Mutating a minibinder against a plasmid stabilization protein

The target was a plasmid stabilization protein from Verrucomicrobiota.

Target sequence: MTGSRVIISDEAFADLQLQSLWYAEIAGSDIAERYLKSFDETLAAVSKQPDLGKPRHFEHAQLFGLRSFCMVGAFHTHLVFYHCENDLIRIFRVLQGMRDLPRRLLEPPGSE

Starting binder sequence: SQEEKERLHDIINERQVEILKLLKLIFRKKAKGEISKEEEAANKAKIKELEKQAEAAFKALAAV

Computed backbone of the complex, before any changes:
């Protein structure tokens, strides 16, 4: 057994796709690929040890029990937010930066 | 049942893993100039199909 099972929410998946397309546009397709590979490595780390993520204490019910983990390598300004229930990890959102997190966690992907 | 929930989770995970793999492949080939418009369109269509399958499984899971 190598770790917990992982599911990515529709919103988190949209976050990933939008961010990778933005990197491809402004920095190049090679950077976009590296961003997605960093996400894969980040998920592997969280899957092995879900308690490594920082507990987040936001007051909204949807954010209860949320943890965050910095993406590995050059993309460490990106945070993976997740819930862990039993042996299942649900990736809630993937956001860059720490400003105004409660609002940004709850708004639709692509809202800026 | 618990077994059906776990099967649906596996389906979702498998589809998402494949989508991420296809995205990385597209980006790698574009960075090298090694992808035609036809190949890119075919890969994007495959991604859309996988997204529909994952979404259907998410909806089924919510009903279990």
């Amino acid at each position: 057994m190598t770790g917990s099972r992982v599911i990515i929410s529709d919103e988190a998946f949209a976050d990933l796709q939008l961010q990778s397309l933005w990197y491809a546009e402004i920095a190049g397709s090679d950077i976009a690929e590296r961003y997605l590979k960093s996400f894969d490595e980040t998920l592997a780390a969280v899957s092995k040890q879900p308690d490594l993520g920082k507990p987040r204490h936001f007051e909204h019910a949807q954010l209860f029990g949320l943890r965050s983990f910095c993406m590995v390598g050059a993309f460490h300004t990106h945070l993976v937010f997740y819930h862990c229930e039993n042996d299942l990890i649900r990736i809630f959102r993937v956001l860059q930066g720490m400003r105004d997190l409660p609002r940004r966690l709850l708004e639709p992907p692509g809202s800026e | 049942s618990q077994e059906e929930k776990e099967r649906l989770h596996d389906i979702i995970n498998e589809r998402q893993v494949e989508i991420l793999k296809l995205l990385k492949l597209i980006f790698r080939k574009k960075a090298k100039g090694e992808i035609s418009k036809e190949e890119e369109a075919a890969n994007k269509a495959k991604i859309k199909e996988l997204e529909k399958q994952a979404e259907a499984a998410f909806k089924a899971l919510a009903a279990v």

Every structure and binding outcome here was computed, not measured.

Step 1. Mutating His9 to Trp, in the binder's first helix, was predicted to diminish binding sharply. The histidine had rested against the target's Ile7 and Leu88. The variant could not be placed reliably, so crowding by the larger ring was only a possible cause. The starting design remained the baseline.

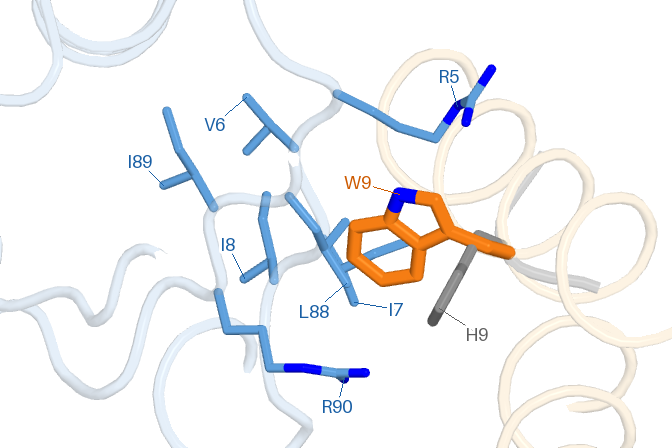
His9 to Trp near target Ile7, Leu88 and Arg90, with the old side chain gray, the new one orange and target residues blue. In every panel, a dashed line is a polar contact in that particular model; the text goes by what most predictions agree on, which may be fewer bonds.

Step 2. Gln16 to Asn and Phe27 to Tyr, both in the first helix, were together predicted to diminish binding and were dropped. The shorter Asn16 still touched target Phe13 but lost glutamine's hydrogen bond to the target's Ile8 backbone. Tyr27 kept most of phenylalanine's packing and added hydrogen bonds to the target's Ser20 and Leu21 backbone. Neither mutation could be blamed alone.

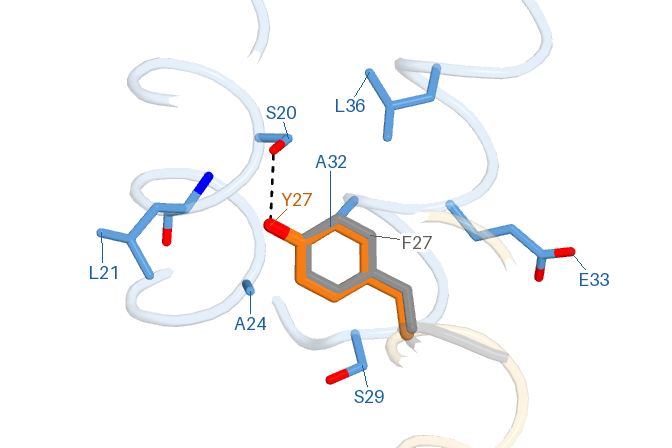
Phe27 to Tyr among target Ser20, Leu21, Ala24 and Leu36.

Step 3. With Leu23 to Arg, predicted binding diminished greatly, and the baseline stood. This first-helix leucine had lain against target Leu36. No dependable complex emerged with arginine, perhaps because its charge suited that nonpolar contact poorly.

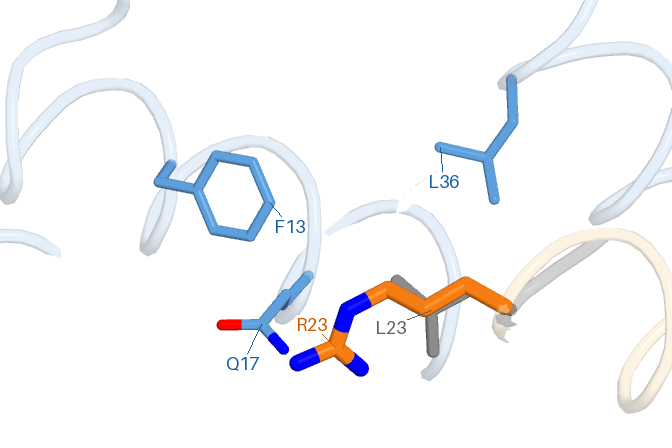
Leu23 to Arg beside target Phe13, Gln17 and Leu36.

Step 4. Lys24 to Arg, at the next position, was predicted to boost binding and entered the baseline. Both side chains touched the target's Leu36 and Lys37, but the salt bridge moved from target Asp40 to Glu33, with which binder Arg28 lost contact. Arginine's broad charged tip may have reached the acidic groups along this helix more readily.

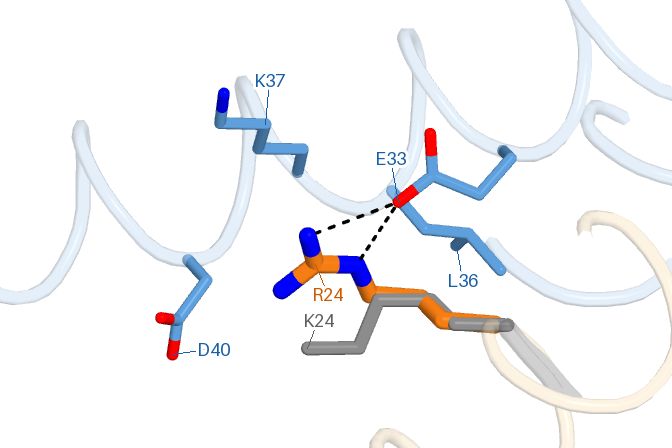
Lys24 to Arg with target Glu33, Leu36, Lys37 and Asp40.

Step 5. Pairing Glu6 to Thr with Leu20 to Lys was predicted to diminish binding severely, so neither first-helix mutation was kept. Glu6 had only grazed target Arg5, whereas Leu20 had nestled against target Phe13 and Phe39. A charge among those rings seemed the likelier problem, but the mutations were not separated and the variant's placement was uncertain.

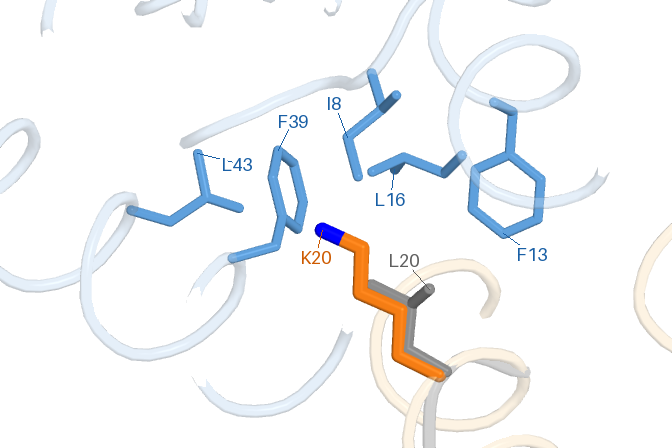
Leu20 to Lys near target Phe13, Leu16 and Phe39.

Step 6. His9 to Glu boosted predicted binding and joined Arg24 in the baseline. Glutamate exchanged packing against the target's Ile7 and Leu88 for a salt bridge with Arg90, on a target strand. Charge pairing thus appeared more useful here than a histidine or tryptophan ring. Other contacts shifted too: binder Asn13 replaced Ile12 against target Ile7, Leu20 traded target Phe39 for Leu16, and Phe58 met target Asp10.

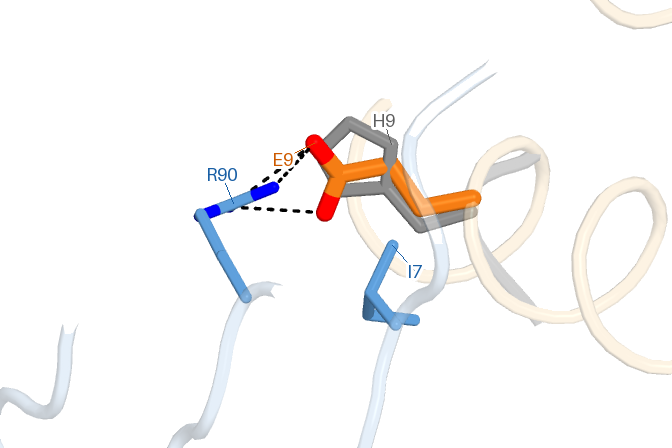
His9 to Glu beside target Ile7 and Arg90.

Step 7. Arg28 to Tyr left predicted binding essentially unchanged and was not adopted. In the current baseline, this first-helix arginine had regained target Glu33 and formed a salt bridge, while tyrosine merely brushed it. That bridge seemed dispensable, possibly because binder Arg24 also paired with Glu33.

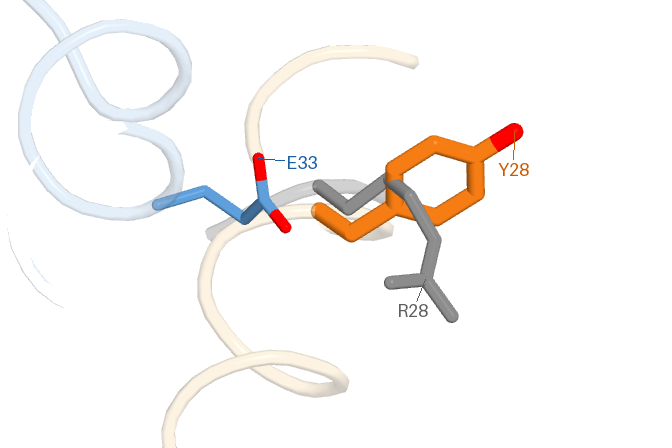
Arg28 to Tyr next to target Glu33.

Step 8. Changing Arg24 to Tyr was predicted to diminish binding strongly, and arginine stayed. By now it formed salt bridges with both Glu33 and Asp40 of the target while lying along Leu36 and Lys37. Tyrosine gave no trustworthy bound structure, plausibly for want of the positive charge.

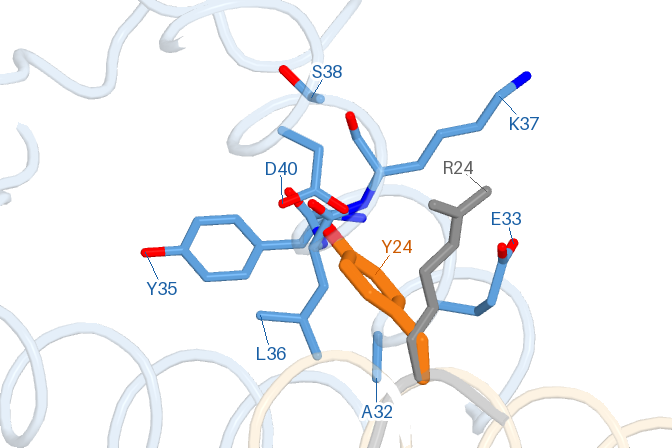
Arg24 to Tyr near target Glu33, Leu36, Lys37 and Asp40.

Step 9. Arg24 to Phe also greatly diminished predicted binding and was discarded. The model could not settle how this variant sat. A ring might have covered target Leu36, but it could not reproduce arginine's salt bridges.

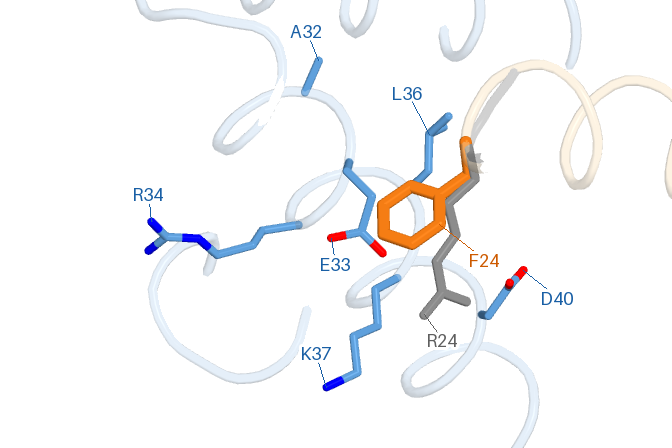
Arg24 to Phe alongside target Glu33, Leu36 and Asp40.

Step 10. For Arg24 to Pro, the prediction was much diminished binding, leaving the baseline intact. No reliable arrangement was found. Proline lacks arginine's reach and charge, and without a backbone amide hydrogen it may also have disrupted the binder's helix.

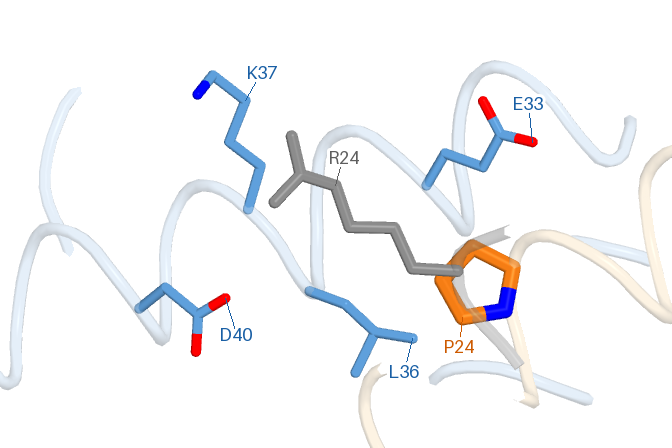
Arg24 to Pro with target Glu33, Leu36, Lys37 and Asp40.

Step 11. Phe27 to His was predicted to diminish binding, so phenylalanine was retained. Histidine gained a hydrogen bond to target Ser20 but lost touch with the target's Ala24 and Leu36. A polar bond apparently did not make up for reduced nonpolar contact in this patch between helices.

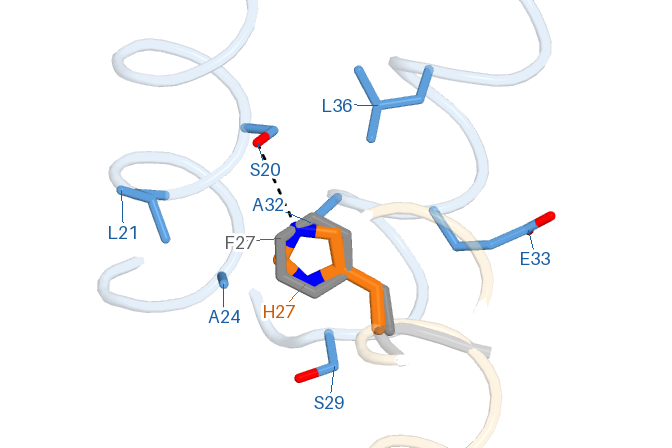
Phe27 to His among target Ser20, Ala24, Ala32 and Leu36.

Step 12. Mutating Arg24 to Asp diminished predicted binding steeply, and the baseline held. The variant's position was unresolved, but a short acidic side chain would be expected to repel target Glu33 and Asp40, which arginine had attracted.

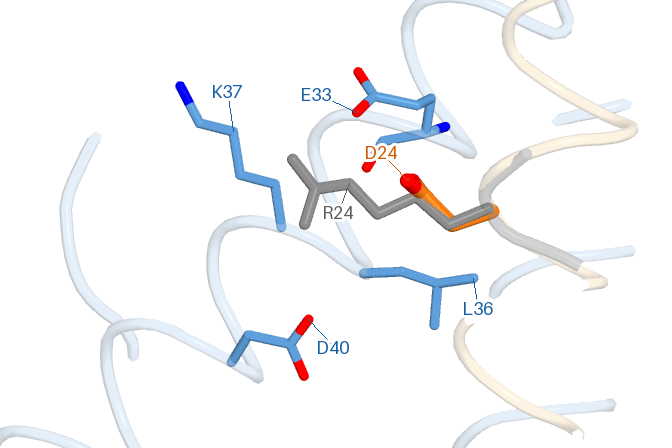
Arg24 to Asp near target Glu33, Lys37 and Asp40.

Step 13. Ala31 to Met, late in the first helix, was predicted to diminish binding heavily and was set aside. Alanine had fitted against the target's Ser29 and Asp30, while methionine touched only Asp30. Space may have been tight, though the contacts alone did not explain so large an effect.

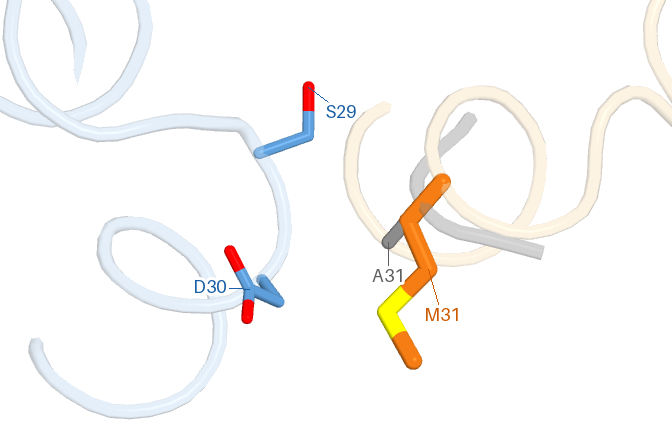
Ala31 to Met beside target Ser29 and Asp30.

Step 14. With Gln16 to Asp, binding was predicted to diminish sharply, so glutamine remained. In this baseline it hydrogen-bonded to target Asp10. Aspartate preserved the contact with target Phe13 but put a negative charge near Asp10, probably turning attraction into repulsion.

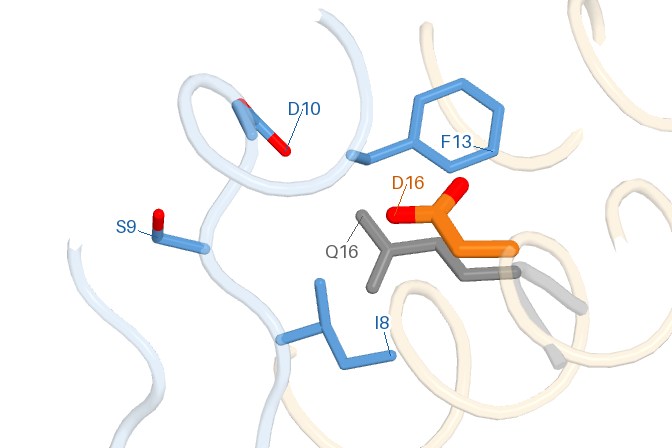
Gln16 to Asp with target Ile8, Asp10 and Phe13.

Step 15. Ile19 to Val and Lys30 to Gln together made little difference to predicted binding, and neither first-helix mutation was carried forward. Valine maintained the contact with target Phe13, and glutamine hydrogen-bonded to target Ser29, which lysine had scarcely reached. Both could have been neutral, or their effects could have cancelled.

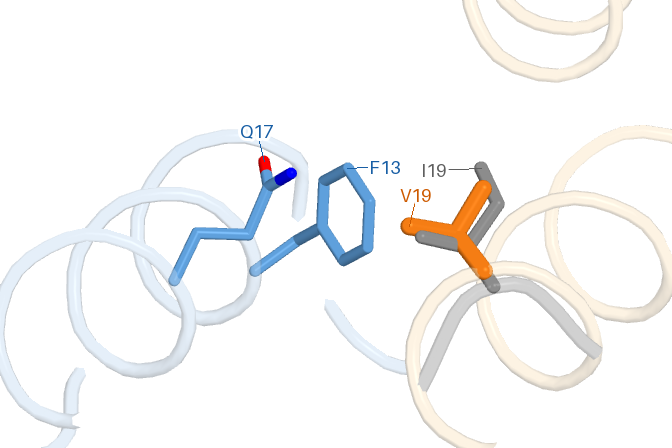
Ile19 to Val near target Phe13 and Gln17.

Step 16. Combining Phe27 to Met with Phe58 to Arg was predicted to boost binding, and both entered the baseline. Methionine stayed against the target's Ser29, Ala32 and Glu33 but gave up Ser20, Ala24 and Leu36. On the binder's second helix, Arg58 kept phenylalanine's contact with target Asp10 and added a salt bridge. That bridge was a plausible source of the gain, but neither mutation was tested alone.

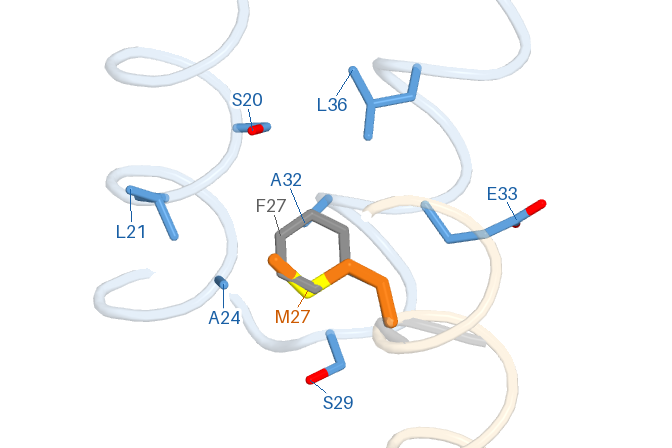
Phe27 to Met among target Ser29, Ala32, Glu33 and Leu36.

The best design carried His9 to Glu, Lys24 to Arg, Phe27 to Met and Phe58 to Arg, which together were predicted to boost binding greatly over the start.

Its sequence: SQEEKERLEDIINERQVEILKLLRLIMRKKAKGEISKEEEAANKAKIKELEKQAEAARKALAAV

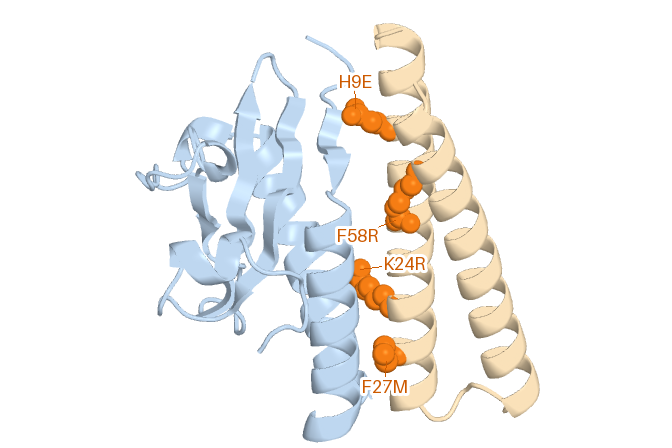
The whole complex, with the target pale blue, the binder pale orange and side chains that differ from the start as orange spheres.

Against this target, the predictions favored complementary charges around a nonpolar center. On the binder, that meant glutamate at position 9 facing target Arg90, and arginine at 24 lying across target Leu36 to reach Glu33. Arginine at 58, facing target Asp10, was favored in combination with Met27. The binder's own Asp10 also paired with target Arg5, though it was never varied.

In the center, the favored design set binder Ile19 and Leu20 against target Phe13, while the neutral amides of binder Asn13 and Gln16 hydrogen-bonded to the target strand's backbone. Farther along the binder, the predictions preferred a nonpolar side chain at 27 and a small one at 31. They argued against tryptophan at 9, aspartate at 16, arginine at 23, histidine at 27, methionine at 31, and aromatic, acidic or proline residues at 24. Lysine at 20 was also suspect, although it was tested only alongside another mutation.